# Refining a minibinder against an ArsR-type protein

A phenylalanine sits among the leucines of the last helix of the target, an HTH arsR-type domain-containing protein from Bacillaceae. Together they offer a binder a nonpolar strip bordered by charged side chains.

Target sequence: MVNLYKLLADPTRKKILSLTAKREYTQKELVSSFDMSQPGIKKHIDMLIDEKLLLIRREGKYNYYRLNQSLFEKEAIQAKKEINHILKSKLDRLNDFLEEE

Starting minibinder, 92 residues: SRTARILAEVKKVFDSPELKSALEFIIQMPGKSESEDYEIFEKALKNPNDKKRLEEQLEILKERFKKAPKENKKEIAQYILEIAEKIIELEQ

Computed backbone of the complex, before any changes:
């Protein structure tokens, strides 16, 4: 099972999602935003499309990419629950430390 | 130093780089974080070389962490980590 936090471990994929959360981007615009080869960026784009986190809209000869906001929000809720579970004892320990400050 | 002790303790919360990275992104996703805690954090970083100001903002975030609902504590802990790291850099 692919987990959102593992998918987001890659800084290139994080930047793609961050950019496309703000507005639609063409492939050219996305490629130009990185110091990486075009095939390298395309690989990350395709991974995000396969996971449905990136949506494609075709208009004429251009492809426009945008964050799948509803899916991201759904997956983010689940990821936050998993993170809360993992961190519960550690956050409790930090709280005890800060209360003694 | 006091800040070094705080940094050491908060680092224990985020001892997985993958988890830290994912959480940071999820909390700070554009169009999402307009929380008061984020504003405190962002305000601190506008003057990243002003150690006194960073320490003041760190104290504010520490108090807010203690009062925050459990679901909000991890976001504040992340901000405490980043500000404490900056303060320690200035002490060197």
């Amino acid at each position: 099972m692919v987990n959102l936090y593992k998918l987001l471990a890659d800084p290139t994929r994080k930047k793609i999602l961050s950019l496309t959360a703000k507005r639609e981007y063409t492939q050219k615009e996305l490629v130009s935003s990185f110091d990486m080869s075009q095939p390298g960026i395309k690989k990350h784009i395709d991974m995000l499309i396969d996971e449905k986190l990136l949506l494609i809209r075709r208009e004429g000869k251009y492809n426009y990419y945008r964050l799948n906001q509803s899916l991201f929000e759904k997956e983010a809720i689940q990821a936050k629950k998993e993170i809360n579970h993992i961190l519960k004892s550690k956050l409790d320990r930090l709280n005890d430390f800060l209360e003694e400050e | 130093s006091r800040t070094a002790r705080i940094l050491a303790e908060v680092k224990k919360v985020f001892d997985s780089p993958e988890l830290k990275s994912a959480l940071e992104f999820i909390i700070q996703m554009p169009g999402k974080s307009e929380s008061e805690d984020y504003e405190i954090f962002e305000k601190a970083l506008k003057n990243p070389n002003d150690k006194k100001r960073l320490e003041e903002q760190l104290e504010i975030l520490k108090e807010r962490f203690k009062k925050a609902p459990k679901e909000n504590k991890k976001e504040i802990a992340q901000y405490i980590l980043e500000i404490a790291e900056k303060i320690i850099e200035l002490e060197q």

Binder helices 1, 4 and 5 meet the target's C-terminal stretch, which includes that phenylalanine, F97. Binder helix 2 lies across target Y5, L8 and F72. All structures and binding effects here are computed rather than measured, and may be mistaken.

## Trial 1: K11N and K62A

With K11N and K62A, predicted affinity falls. Binder K11, in helix 1, has no stable partner on the target, while K62, in helix 4, rests against target L98. Alanine has less reach than lysine, but the variant cannot be placed reliably, so the cause is unclear. The starting design stays.

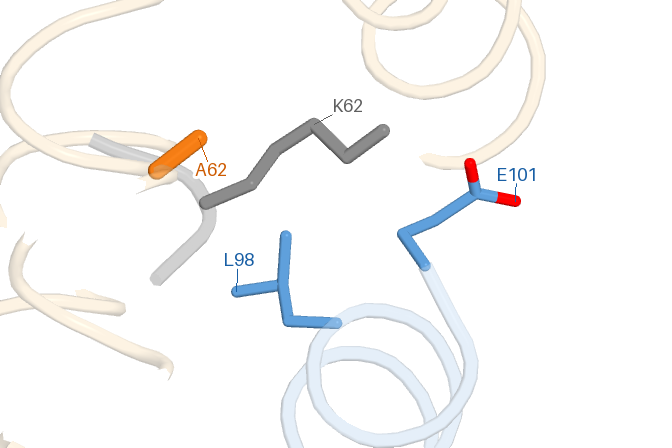
Binder K62A, with the old side chain in gray, the new one in orange and target L98 and E101 in blue. In every panel, a dashed line is a polar contact in that particular model; a bond that most other predictions lack is treated as absent in the text.

## Trial 2: I6V and E71Y

The design carrying I6V and E71Y is predicted to bind far more weakly and is dropped. Binder I6 (helix 1) only grazes target F97, and binder E71 (helix 5) only grazes target N84. Such light contacts do not explain the loss, and the variant's binding geometry is uncertain.

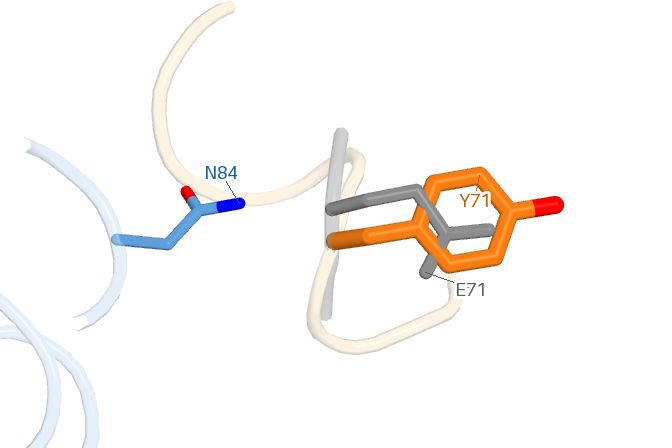
Binder E71Y near target N84, with the variant laid onto the earlier design's pose.

## Trial 3: I26M and F65W

Pairing I26M with F65W makes predicted affinity fall sharply. Binder I26 (helix 2) originally nestles against target L4, L8 and K80, and binder F65 (helix 4) against target L91, L94, N95 and L98. A flexible methionine or a larger ring may fit these surfaces poorly, though no dependable complex emerges to show it. Neither mutation is kept.

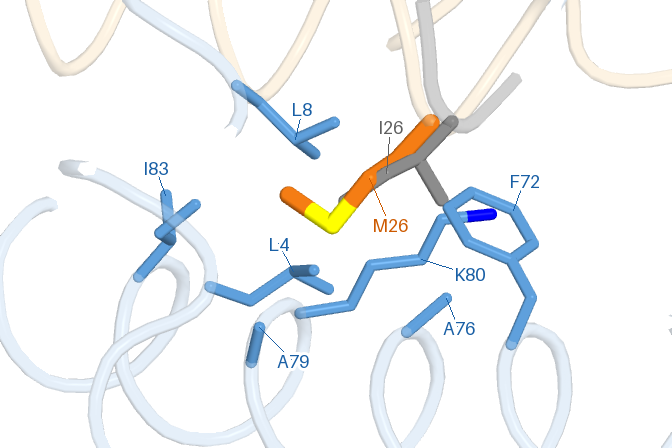
Binder I26M among target residues including L4, L8, F72 and K80.

## Trial 4: S21E and M29Y

S21E and M29Y give a design that is far inferior by the score, and both are discarded. In helix 2, binder S21 hydrogen-bonds to target K14, and binder M29 touches target F72. Glutamate could in principle pair with the lysine, but both replacements are larger and may crowd the helix face. Their contacts cannot be assigned with confidence.

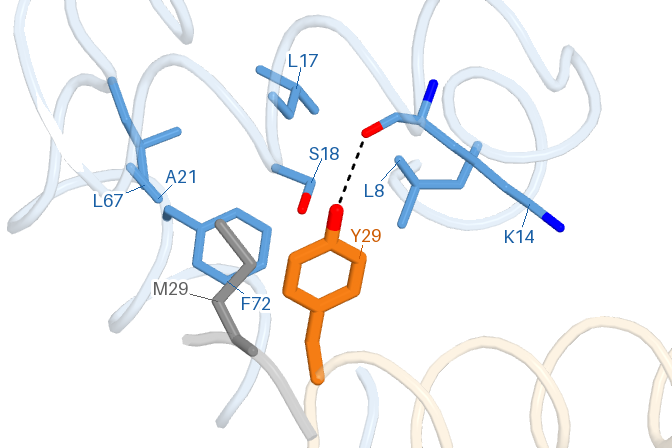
Binder M29Y with nearby target residues, including L17, S18 and F72.

## Trial 5: R5L and K66R

After R5L and K66R, the binder is predicted to bind worse. Binder R5 (helix 1) lies against target F97 and forms a salt bridge with target E101, which leucine cannot do. Binder K66 (helix 4) meets target L98 and E99, and arginine preserves its charge. The lost bridge is a plausible cause, although the new arrangement is unresolved. The starting design remains.

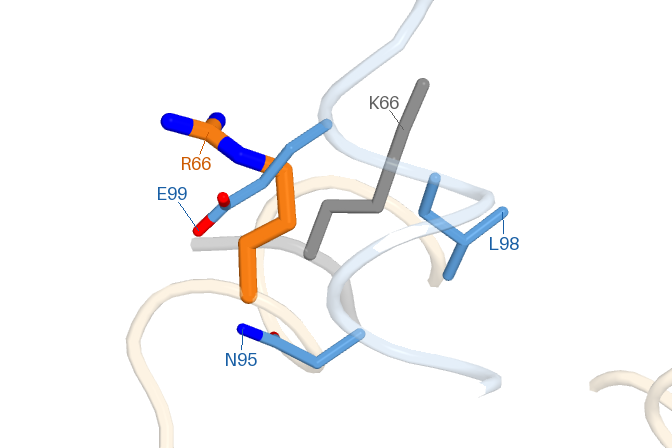
Binder K66R beside target N95, L98 and E99.

## Trial 6: A22R and M29P

The combination of A22R and M29P is predicted to bind more weakly and is set aside. Binder A22 and M29 contact target Y5 and F72, respectively. Arginine brings a charge to a largely nonpolar patch, and proline may distort the end of helix 2. Without a reliable model of the variant, both explanations are conjecture.

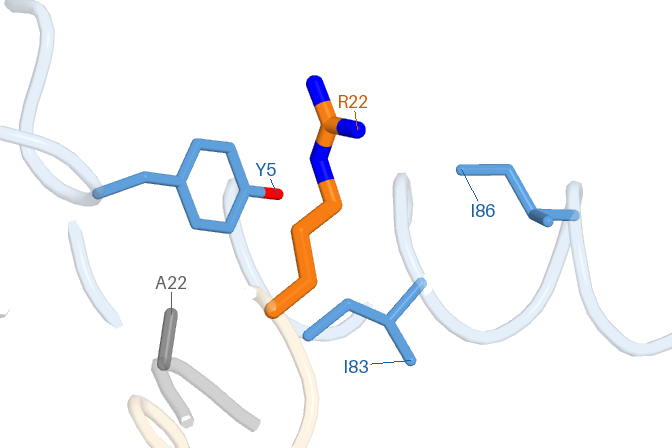
Binder A22R with target Y5, I83 and I86.

## Trial 7: E9Q and K74A

With E9Q and K74A, predicted affinity rises sharply. Binder position 9, in helix 1, loses its charge but stays against target F97. In helix 5, binder K74 lies along target K80, I83 and N84 and hydrogen-bonds to the last, whereas A74 makes just a backbone hydrogen bond to N84. Elsewhere, binder L19 trades target I83 for Y5 and I86, and binder A22 gains target L8.

Removing a long, positive side chain beside target K80 may let the helices settle together, but neither mutation is tested alone. This becomes the best design so far.

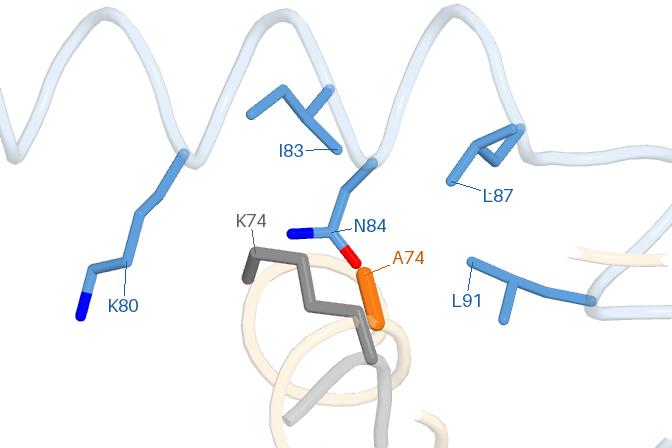
Binder K74A facing target K80, I83, N84, L87 and L91.

## Trial 8: L19I and K73R

L19I and K73R leave predicted affinity about the same and are not adopted. In helix 2, binder I19 keeps target Y5 and exchanges I86 for I83 and L87. In helix 5, binder R73 gains a salt bridge with target D92 but gives up the lysine's hydrogen bond to target N95. These trades may simply cancel.

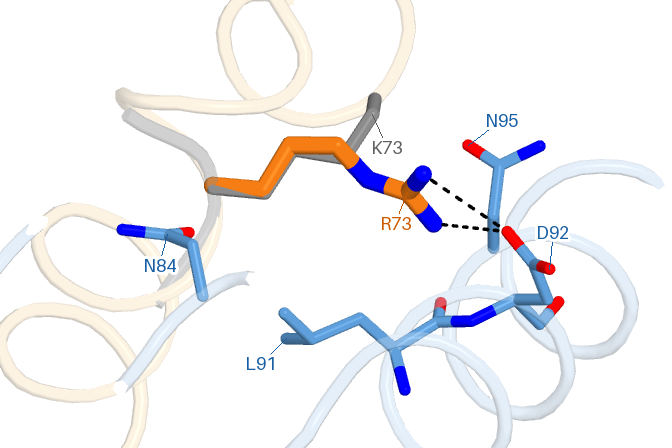
Binder K73R with target N84, L91, D92 and N95.

## Trial 9: V10S and E75I

The variant with V10S and E75I is inferior by the score. Binder V10 (helix 1) presses on target L94, which serine hardly reaches. Binder E75 (helix 5) forms a salt bridge with target K80, which isoleucine can only lean against. Either loss of matching chemistry could account for the result, and the pair is dropped.

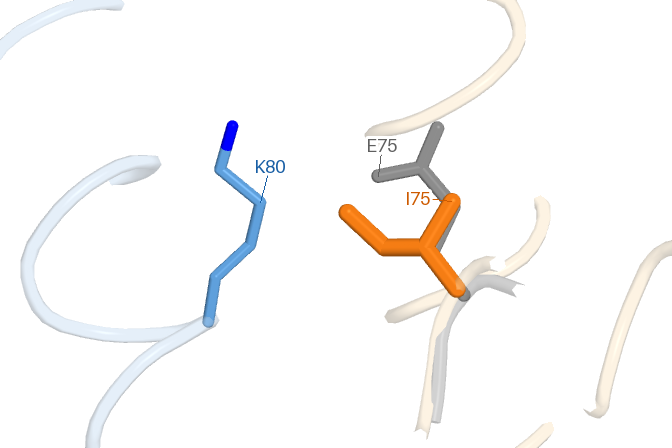
Binder E75I next to target K80.

## Trial 10: K12S and F65Y

Introducing K12S and F65Y makes little difference to predicted binding. Binder position 12, in helix 1, only brushes target K90 before and after. Binder Y65 retains the contacts with target L91, L94, N95 and L98 and adds a hydrogen bond to the L91 backbone. A similarly sized ring thus appears acceptable, but the best design so far is unchanged.

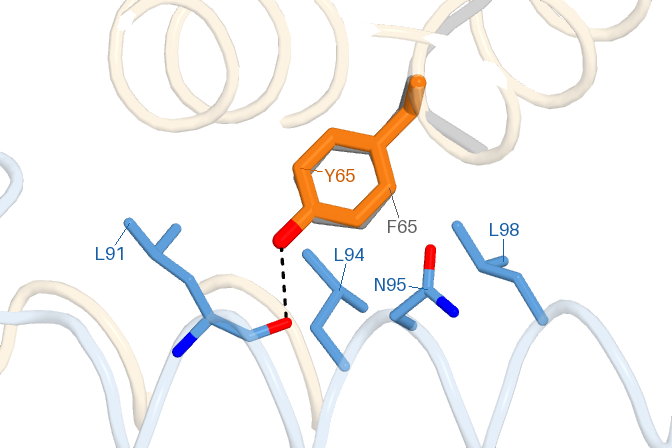
Binder F65Y against target L91, L94, N95 and L98.

## Trial 11: F14Y and F65K

F14Y together with F65K is predicted to bind far worse, so neither is retained. Binder F14, in a loop, touches target L87, and binder F65 covers the target's leucine strip. The variant has no trustworthy placement. Since tyrosine is tolerated at 65, putting a charge in place of the ring is a likely liability, though F14Y may contribute.

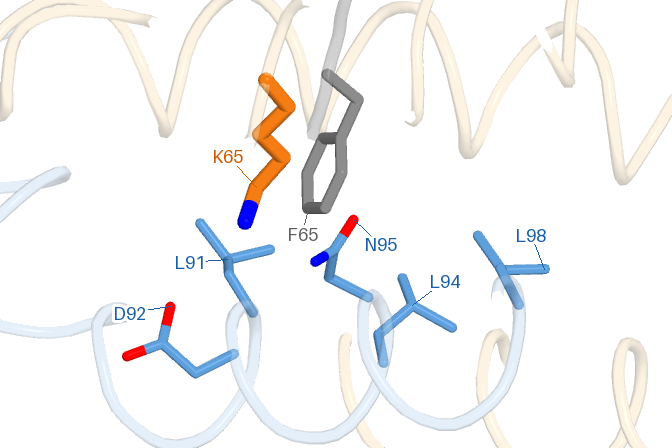
Binder F65K with target L91, D92, L94, N95 and L98.

## Trial 12: Q9H and A77G

A design with Q9H and A77G is roughly level by the score and is not taken up. Binder H9 lies on target F97 as glutamine does, suggesting some latitude there. In helix 5, binder A77 skims target L91 and L94, while glycine makes no lasting contact.

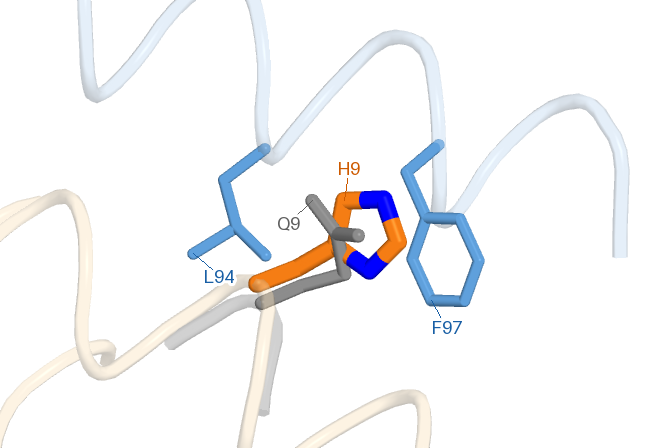
Binder Q9H beside target L94 and F97.

## Trial 13: A22I and K70Q

The design carrying A22I and K70Q is predicted to bind more tightly. Binder I22 keeps target Y5 and L8 and also reaches I83. In helix 5, binder K70 sits near the like charge of target K88, whereas neutral Q70 lightly touches that residue and its neighbors. Contacts shift along helix 2, with binder M29 gaining target L17 and S18 and binder I26 losing target L8.

Fuller nonpolar packing, reduced repulsion or both may be responsible. Both mutations are carried forward.

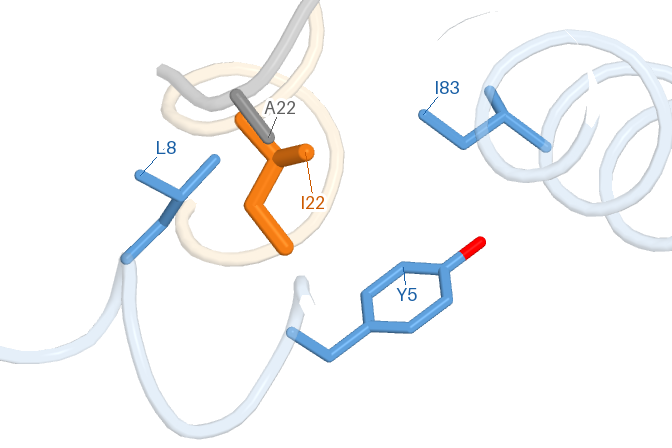
Binder A22I among target Y5, L8 and I83.

## Trial 14: S16N and K62A

Predicted affinity holds about steady with S16N and K62A, which are not kept. Binder loop position 16 makes no stable target contact in either form. Binder A62 still touches target L98 but loses the lysine's salt bridge to target E101, which now pairs with binder R5, perhaps in compensation. This hints that K11N matters in trial 1, although the surrounding design differs.

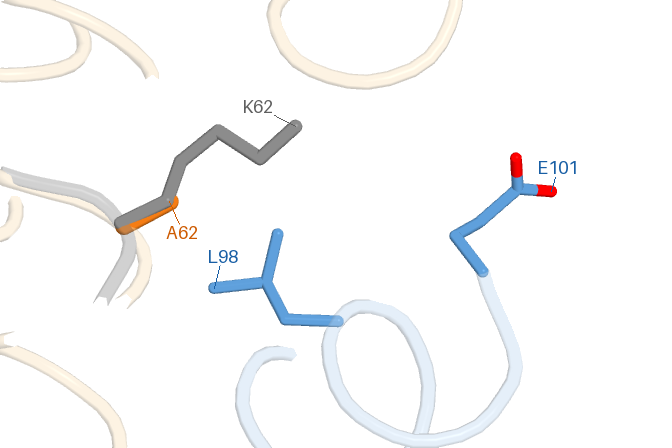
Binder K62A near target L98 and E101.

## Trial 15: I22N and F25L

When I22N and F25L are made in helix 2, predicted affinity falls. Binder N22 retains target Y5 but loses L8 and I83. Binder L25 retains target L8 and K14 but loses L17 and F72. Both mutations thin the nonpolar packing, which probably explains the decline, and neither is carried forward.

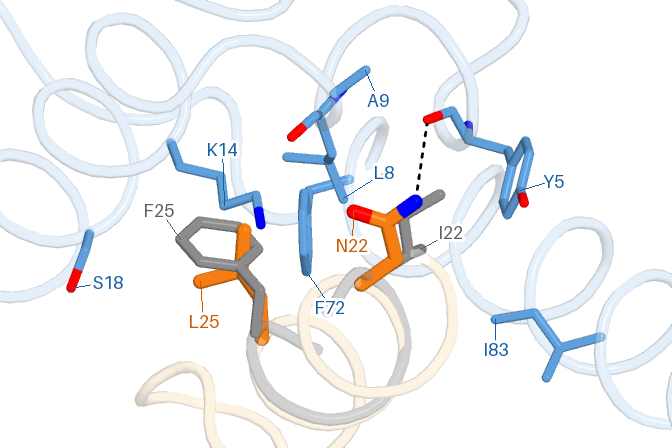
Binder F25L and I22N with target residues including Y5, L8, K14, F72 and I83.

## Trial 16: I27V and P30L

The variant with I27V and P30L is superior by the score, and both mutations are kept. Binder position 27, in helix 2, has no consistent target contact before or after. In the same helix, binder P30 touches target A21 and K22, whereas L30 lies against target E73, A76 and I77. Binder I26 regains target L8, while binder L19 loses target I86 and L87, and binder I22 loses target I83.

Leucine may supply a better nonpolar anchor and a more regular helix than proline, but its effect is not separated from that of I27V.

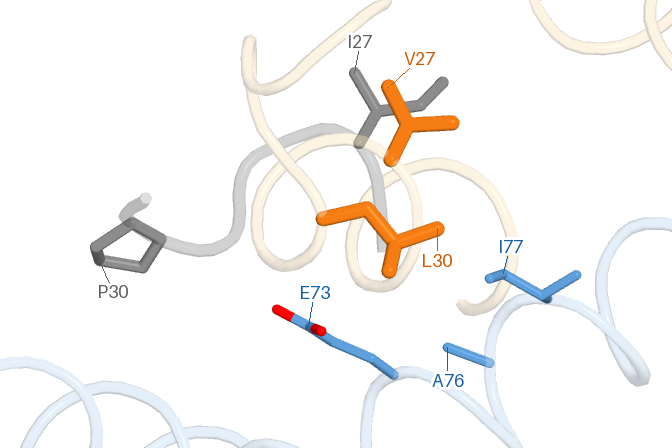
Binder P30L and I27V with target E73, A76 and I77, the old binder laid onto the new pose.

## The resulting design

The best design overall comes from trial 16 and carries E9Q, A22I, I27V, P30L, K70Q and K74A. It is predicted to bind far better than the start, and its interface is modelled with confidence.

Final sequence: SRTARILAQVKKVFDSPELKSILEFIVQMLGKSESEDYEIFEKALKNPNDKKRLEEQLEILKERFKKAPQENKAEIAQYILEIAEKIIELEQ

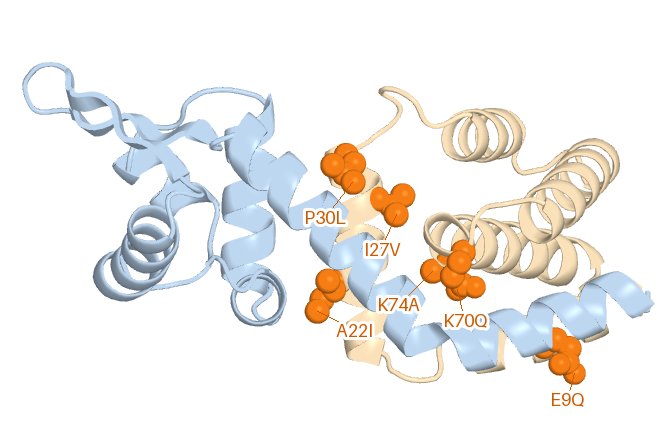
The whole final complex, with the target in pale blue, the binder in pale orange and side chains that differ from the start as orange spheres.

## What this target wants from a binder

The predictions favor nonpolar coverage of two surfaces. On the target's strip from L87 to L98, they favor valines at binder positions 10 and 13, phenylalanine at 14, and phenylalanine or tyrosine at 65. On the patch around target Y5, L8, F72 and A76, they favor a hydrophobic face of binder helix 2, made of I22, F25, I26, M29 and L30.

Polar contacts line the edges, where binder D15, E75 and R2 pair with target K90, K80 and E101, respectively, and binder S21 hydrogen-bonds to target K14. Near target K80, N84 and K88, the favored designs have a neutral residue at binder position 70 and a small one at 74, in place of lysines.

Because the mutations come in pairs, advice on any single position is an inference. With that caution, the predictions argue against serine at binder position 10, polar or charged residues at 22, a smaller side chain at 25, tyrosine or proline at 29, tryptophan or lysine at 65, and removing the negative charge at 75.